The nanobody covered a patch of helices and adjoining loops on a DUF2384 domain-containing protein from Kordiimonadales, a surface mixing acidic and polar side chains with a phenylalanine. All structures and binding effects here were computed, and would need confirming by experiment.

Target sequence: MKNKRVDKVQNKRLAPMGLRAFFKLAESWDLSVEQQMVLLGRPSRSTFYNWRAGKISGVPHDTLSRLSQLMAIHHSLHTLFDDDDQATNWIFQPNAQLAGQSALNRLLEGEVMDLHVVRTYLDGMAQIQ

Starting nanobody: QVQLVESGGGSVQAGGSLRLSCAASGNTDSIATVGWFRQAPGKEREGVAALNLRTGRTYYADSVKGRFTVSLDNAKNTVYLQMNSLKPEDTALYYCAAARLFYSGEVLDESKYDYWGQGTQVTVSA

Predicted structure:
Amino acid sequence: MKNKRVDKVQNKRLAPMGLRAFFKLAESWDLSVEQQMVLLGRPSRSTFYNWRAGKISGVPHDTLSRLSQLMAIHHSLHTLFDDDDQATNWIFQPNAQLAGQSALNRLLEGEVMDLHVVRTYLDGMAQIQ
Amino acid sequence: QVQLVESGGGSVQAGGSLRLSCAASGNTDSIATVGWFRQAPGKEREGVAALNLRTGRTYYADSVKGRFTVSLDNAKNTVYLQMNSLKPEDTALYYCAAARLFYSGEVLDESKYDYWGQGTQVTVSA
Repeated sequence: MKNKRVDKVQNKRLAPMGLRAFFKLAESWDLSVEQQMVLLGRPSRSTFYNWRAGKISGVPHDTLSRLSQLMAIHHSLHTLFDDDDQATNWIFQPNAQLAGQSALNRLLEGEVMDLHVVRTYLDGMAQIQ
Repeated sequence: QVQLVESGGGSVQAGGSLRLSCAASGNTDSIATVGWFRQAPGKEREGVAALNLRTGRTYYADSVKGRFTVSLDNAKNTVYLQMNSLKPEDTALYYCAAARLFYSGEVLDESKYDYWGQGTQVTVSA
């Protein structure tokens, strides 16, 4: 089996689920459309609204990687906090370990590495706890 | 401990404007959301508008969209409710409220608010 074919099958299978989960996350994080597009890898507006409407024939690999990181961040938050509202609201709080910016503002700098920084920080917090 | 004080209420004729103020003091860094609520005589208190202090996004009840605007003056720790094109049905006691958390989809639900002002009366005559 070629790696390209396996990637396409996984993309078609996972992208709709990941995007649905992302849009629910985006609502809880109070994200604007522009901010959602940043986290998804800056698709065109037409592509973004197609994805929002469930018209998904696959996504760029970068977008699938971003969705995976964002879902891991969400999972870590809800592992660290018993209260779901407190877990969600942590993303808004200024954070000394992120140079005084909130985790949300760090994510919105928009590169995959920014997502990785926040994920790695949260994974470290979960290990200590 | 957060204290909220509303001001700016009064009487105005239909079509007029008023600006309500909500001055916050105490541990204001703990506040994530500010909401405006109103209670007309014989009615349940209802959410009118809200502001997420972390993101700057604003929310409005359908009955006031396009007529009311919420804004923040950080320097004065004061949230404003600008009310334009006032109608007699806007007559109510208006409350400022604050919450320590942002509750997505529930910013106009009074049960989610931790601190409340005493209210300021708005009366709109026909």

Numbering runs sequentially along each chain, without an antibody scheme. From CDR2, the binder's N52, T55, R57 and Y59 gathered around target D30, while R54 lay against target F92. CDR3 residues L101 to S104 reached target E27, S28, D30, D85, N89 and F92. Each mutant was made from, and compared with, the best design so far, called the parent sequence. Swaps always refer to binder residues.

The first mutant was S104->R in CDR3, where serine hydrogen-bonded to the backbone of target E27 and rested against S28. Predicted affinity declined steeply from the parent sequence. The model could not place the mutant reliably. Arginine is much longer than serine and may not have fitted this version of the interface, despite the nearby glutamate.

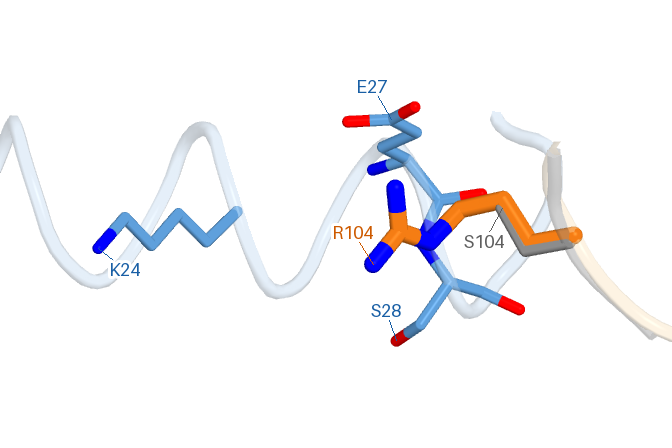
S104->R overlaid on the earlier pose near target K24, E27 and S28, with the old side chain gray, the new one orange and target residues blue. Dashes in these pictures mark polar contacts in a single prediction; a bond that most other predictions lack is treated as absent in the text.

E106->K reversed the charge of a CDR3 residue that had no lasting contact with the target. The variant showed improved predicted binding and became the parent sequence. The lysine made no stable contact either, so direct interactions did not explain the gain. Trading a negative charge for a positive one may have suited the acidic patch at a distance.

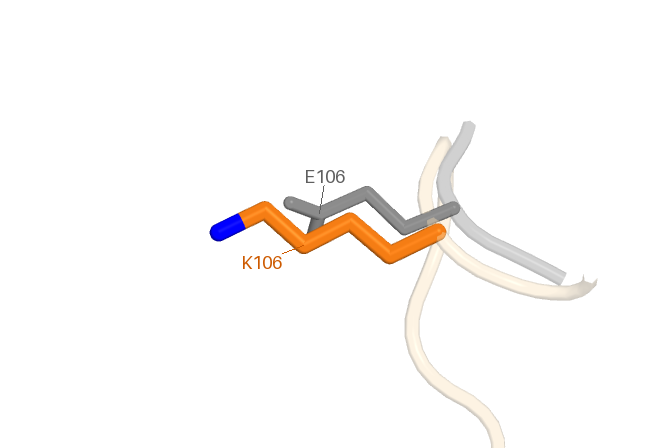
E106->K, with no target residue close enough to be drawn.

T55->V/F102->Y altered both loops. T55 hydrogen-bonded to target D30, both residues packed against D30 and F92, and the backbone of F102 bonded to target N89. Carrying these swaps, the modelled complex appeared far less stable than the parent's. No dependable pose emerged. Valine lacks the hydroxyl that threonine can offer an aspartate, and tyrosine adds one to the ring, but their effects could not be separated.

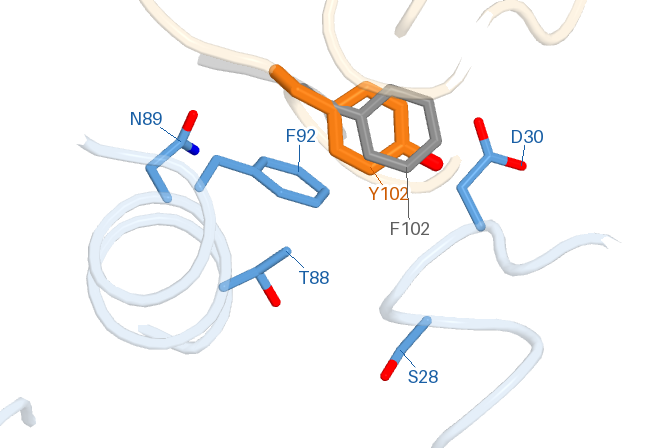
F102->Y with target S28, D30, T88, N89 and F92.

In L101->S/Y103->R, the CDR3 residues replaced had leaned on target N89 and D85, respectively. The model suggested that the pair severely hindered recognition of the target, and it left the binding geometry unresolved. Arginine might in principle pair with D85, but losing both the leucine and the aromatic ring probably removed useful packing surface.

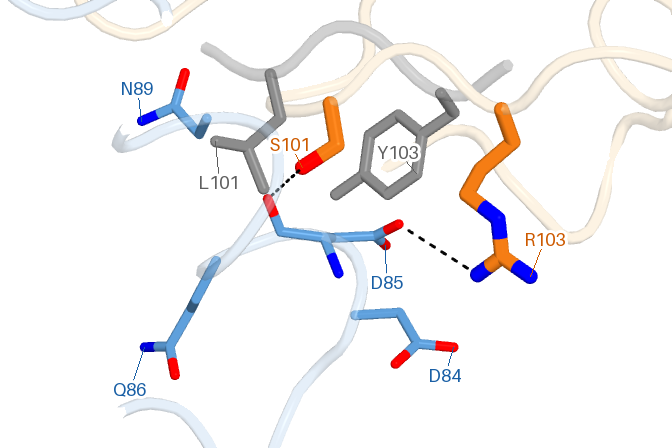
L101->S/Y103->R with target D84, D85, Q86 and N89.

F102->L/S104->N replaced the ring lying against target D30 and F92 and the serine bonded to the backbone of target E27. With these swaps, predicted affinity fell sharply. The binder had no well-defined placement. Leucine keeps the hydrophobic character without the flat face, and asparagine bonds at a different reach from serine, so either could have been responsible.

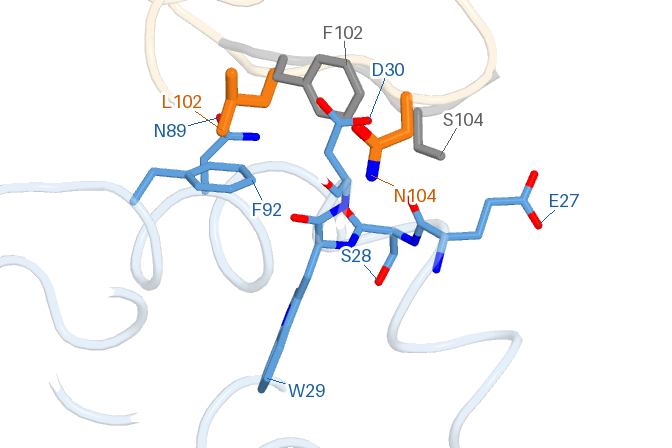
F102->L/S104->N overlaid on the earlier pose, with target E27, S28, W29, D30, N89 and F92.

R57->H/S104->G took away the CDR2 arginine that formed a salt bridge with target D30, along with the serine's link to the target E27 backbone. Computed binding weakened greatly, and no convincing complex was found. Histidine is shorter and mostly neutral, making it a likely poor partner for D30, while glycine has no side chain to bond with and may have loosened CDR3.

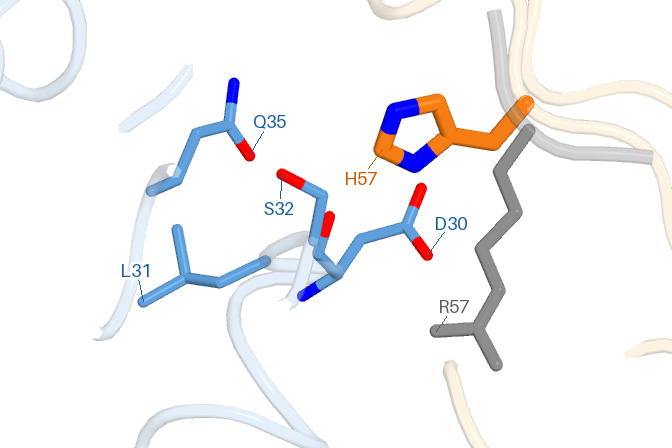
R57->H with target D30, L31, S32 and Q35.

F102->Y/Y103->F moved a hydroxyl between neighbouring CDR3 rings, the first packed against target D30 and F92 and the second against target D85. The affinity estimate dropped far below that of the parent sequence. With the pose uncertain, no new contacts could be assigned. Both positions had stayed aromatic, so the rings alone were apparently not enough in this background.

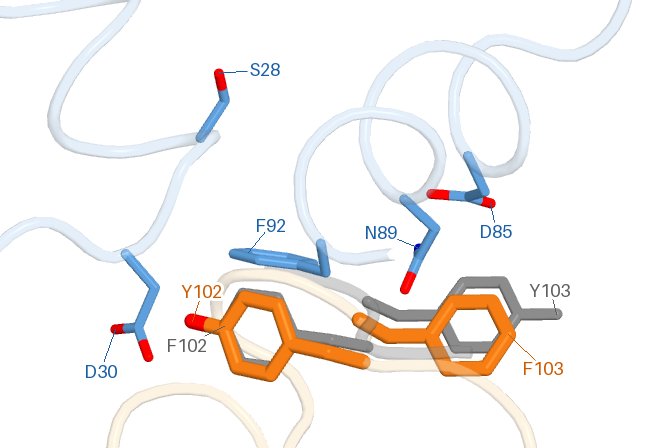
F102->Y/Y103->F with target S28, D30, D85, N89 and F92.

T55->P/Y103->F changed the threonine that bonded to target D30 and touched F92, plus the tyrosine beside target D85. This variant showed much reduced binding in the prediction, and did not settle into a clear orientation. Proline removes both the hydroxyl and the backbone NH and could have distorted CDR2, although a cost from F103 was also possible.

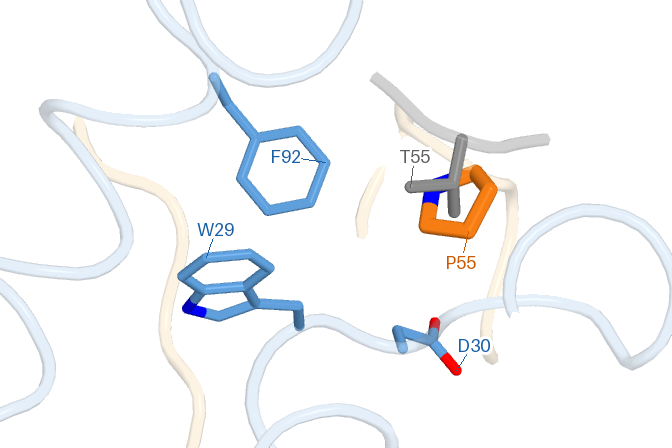
T55->P with target W29, D30 and F92.

Y59->S/S104->R replaced the CDR2 tyrosine hydrogen-bonded to target D30 and the CDR3 serine bonded to the target E27 backbone. Carrying the pair, the predicted complex appeared more stable, and this mutant became the parent sequence, retaining K106. S59 made no persistent contact, while R104 lay against target E27 and S28.

CDR2 also rearranged its bonds. The binder's R54 gained hydrogen bonds from its backbone to target Q35 and to the backbone of target F92, and T55 switched its bond to the backbone of target D30. Since S104->R alone had fared badly in the starting design, its effect seemed to depend on context. The smaller residue at 59 may have let the binder reseat, though K106 was also absent from that earlier mutant.

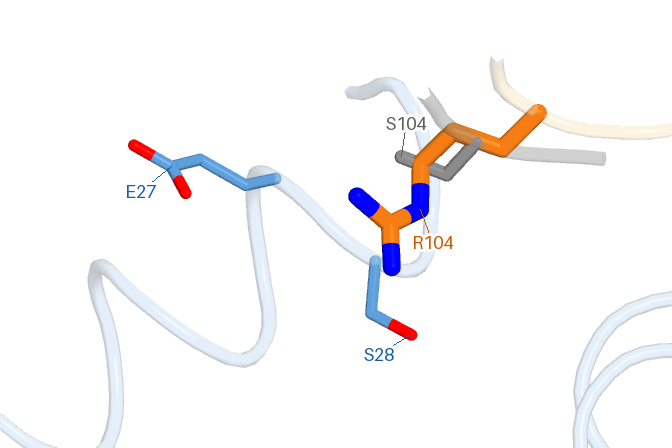
S104->R with target E27 and S28.

D29->T/F102->I paired a change in CDR1, where the binder's D29 only grazed target P94, with replacement of the ring against target D30 and F92. The model suggested that recognition was badly hindered, and offered no trustworthy pose. Branched isoleucine probably could not reproduce the ring's flat packing, but the CDR1 swap was not tested separately.

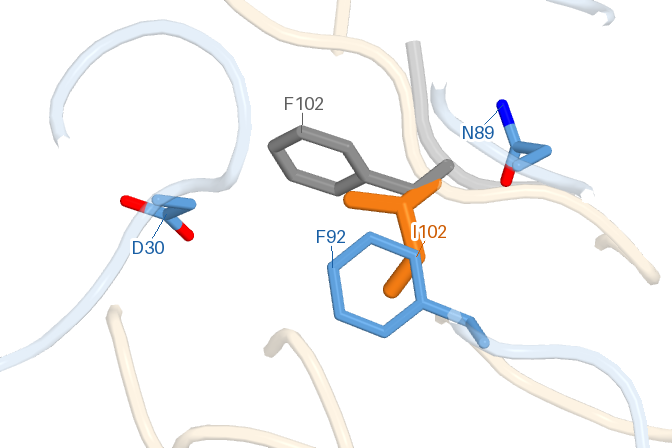
F102->I with target D30, N89 and F92.

F102->Y was then tried alone, at the position that packed against target D30 and F92 and bonded through its backbone to N89. With this swap, the computed affinity fell a long way. The binder's position on the target became uncertain. The only addition was a hydroxyl, which suggested that the ring, as seated in this parent sequence, had little room for an extra polar group.

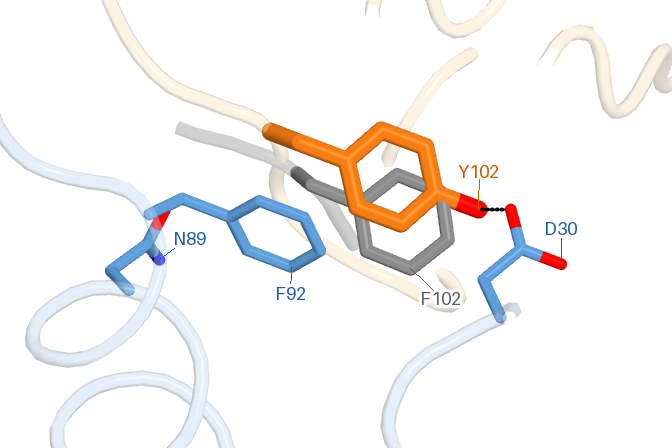
F102->Y with target D30, N89 and F92.

F102->N put a small amide in place of the same ring beside target D30 and F92. Predicted binding weakened drastically, with no reliable structure for the complex. Asparagine could in principle keep the backbone bond to target N89, so the loss more likely reflected the missing nonpolar surface against F92.

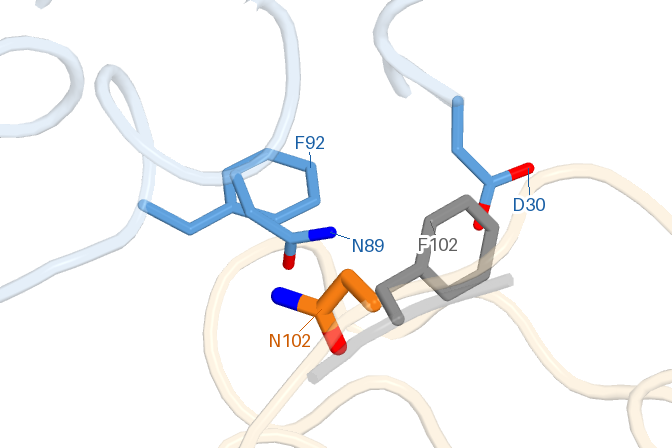
F102->N overlaid on the earlier pose, with target D30, N89 and F92.

T55->A/F102->M again changed both residues that shared target D30 and F92. By now T55 also touched target L31 and Q35 and bonded to the D30 backbone. Estimated affinity showed a large decline from the parent sequence, and the docking was ambiguous. Alanine would fill less space and methionine is more flexible than a ring, so either may have loosened the centre of the interface.

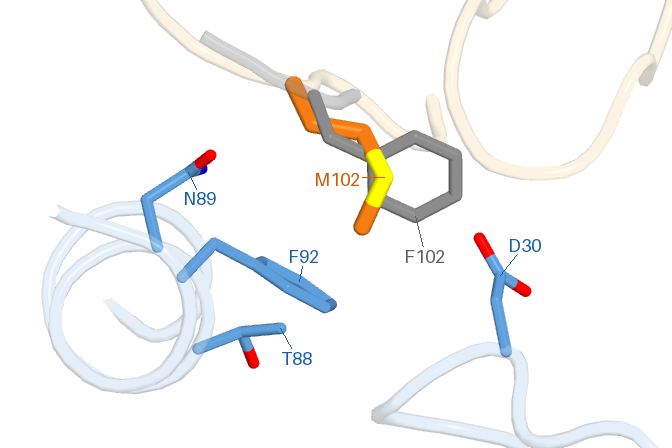
F102->M with target D30, T88, N89 and F92.

R100->T/L101->I lay in CDR3, where the backbone of R100 hydrogen-bonded to target Q93 and L101 rested on target N89. The variant was predicted to bind much less well. It yielded no firm pose to inspect. Both new residues branch close to the backbone and may have changed the loop's shape, and a positive charge was also lost near an acidic surface.

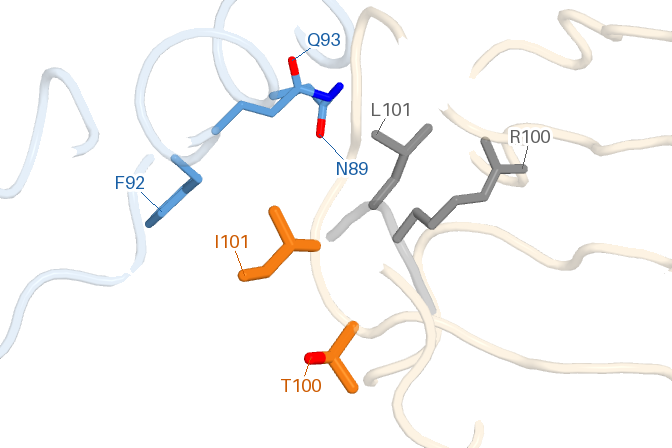
R100->T/L101->I with target N89, F92 and Q93.

R57->I/Y103->T replaced the tyrosine against target D85 and an arginine that ran along target D30, L31 and S32, forming a salt bridge with D30 and bonding to the L31 backbone. Carrying these swaps, the complex appeared far less stable in the model, with no consistent arrangement. Isoleucine can make neither polar interaction, and threonine would cover less of D85, so both were plausible causes.

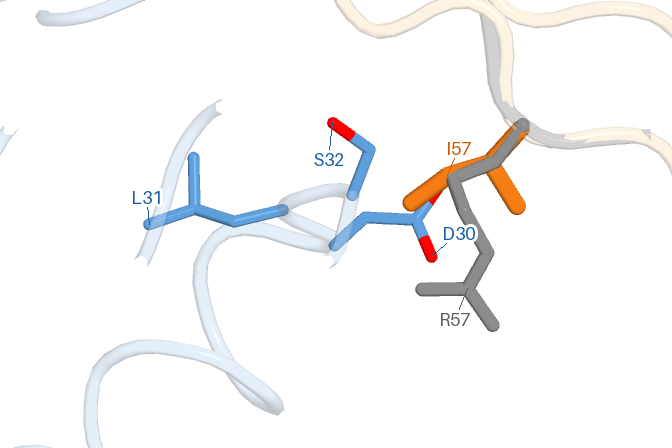
R57->I overlaid on the earlier pose, with target D30, L31 and S32.

T55->K changed only the threonine nestled among target D30, L31, Q35 and F92 and bonded to the D30 backbone. The model suggested that the swap strongly hindered recognition, and could not position the binder with confidence. A positive charge might seem attractive next to D30, but the space was probably too confined for a long lysine.

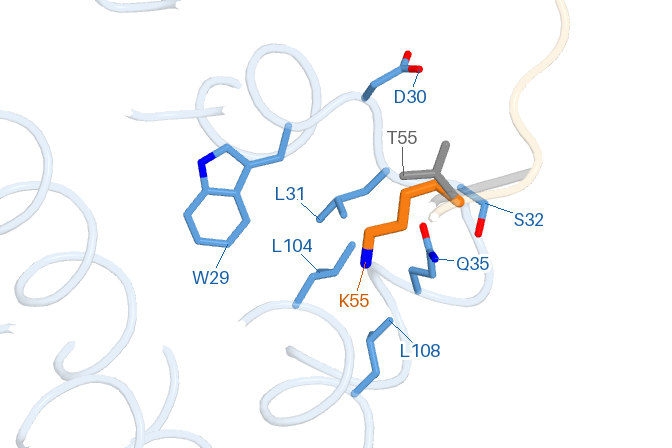
T55->K overlaid on the earlier pose, with target W29, D30, L31, S32, Q35, L104 and L108.

R57->K kept the charge of the arginine that paired with target D30 and bonded to the backbone of target L31. With lysine there, predicted affinity fell steeply and the pose was poorly determined. Charge alone was evidently insufficient. Arginine's longer reach and flat guanidinium group, with several hydrogen-bond donors, probably allowed it to serve both target residues at once.

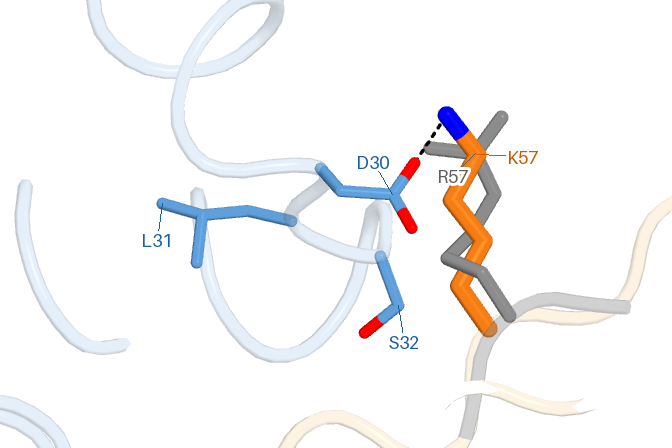
R57->K with target D30, L31 and S32.

T33->V/F102->Y combined a swap in CDR1, at a threonine with no regular target contact, with a change to the ring against target D30 and F92. With the pair, computed binding improved, and both swaps were kept. Y102 preserved that packing and the backbone bond to target N89, and also reached target T88. The binder's R104 gained a backbone hydrogen bond to target D85 and lost its contact with S28.

F102->Y alone had done very poorly in the same parent sequence, so V33 made the difference, although it too stayed out of steady contact. Valine may have altered the packing beneath the loops so that tyrosine fitted. T33->V was not tried alone, leaving open whether the tyrosine itself helped.

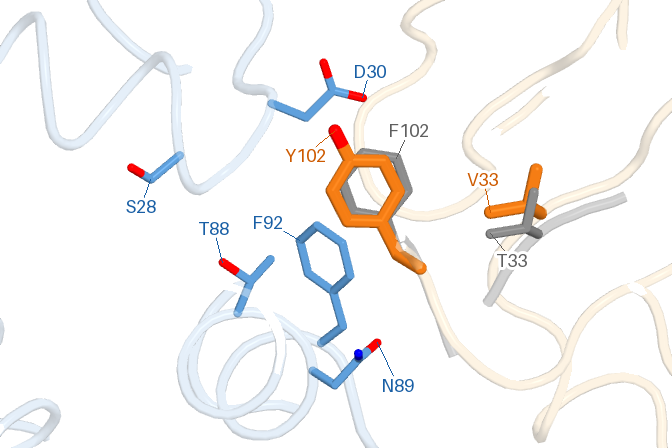
T33->V/F102->Y with target S28, D30, T88, N89 and F92.

The best design overall carried T33->V/Y59->S/F102->Y/S104->R/E106->K. It was predicted to bind far better than the starting nanobody, with moderate confidence in its modelled interface.

Final nanobody: QVQLVESGGGSVQAGGSLRLSCAASGNTDSIAVVGWFRQAPGKEREGVAALNLRTGRTSYADSVKGRFTVSLDNAKNTVYLQMNSLKPEDTALYYCAAARLYYRGKVLDESKYDYWGQGTQVTVSA

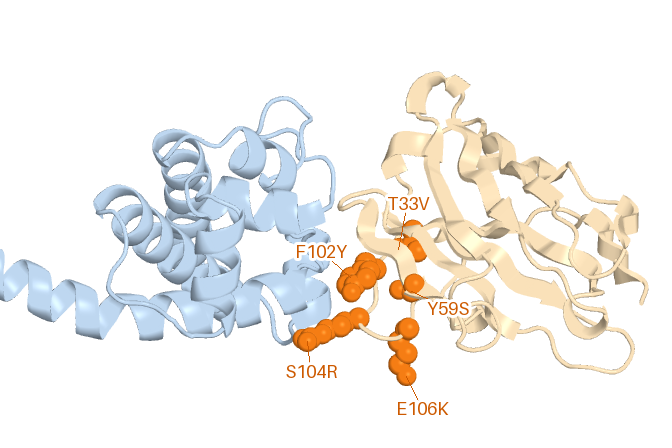
The whole final complex, with the target pale blue, the binder pale orange and side chains that differ from the start as orange spheres.

The predictions favored a binder centred on target D30 and F92. In CDR2, that meant arginine at 57 for the D30 salt bridge and the L31 backbone, and a compact threonine at 55. The binder's N52 bonded to D30 and its R54 engaged Q35 and F92, though neither was varied. In CDR3, position 102 favored an aromatic ring against D30 and F92, with tyrosine succeeding only alongside V33. L101 and Y103 covered target N89 and D85, and appeared worth keeping, although they were only changed in pairs with other swaps. Arginine at 104 formed a salt bridge with target E27 in the final model, but was favored only with S59 and K106 present, and lysine was preferred to glutamate at 106 without any steady contact.

The predictions argued against lysine at 55 or 57, non-aromatic residues at 102, and adding positive charge merely because an acid lay nearby. They also favored judging swaps in combination, since residues off the contact surface appeared to influence which side chains the interface could accept.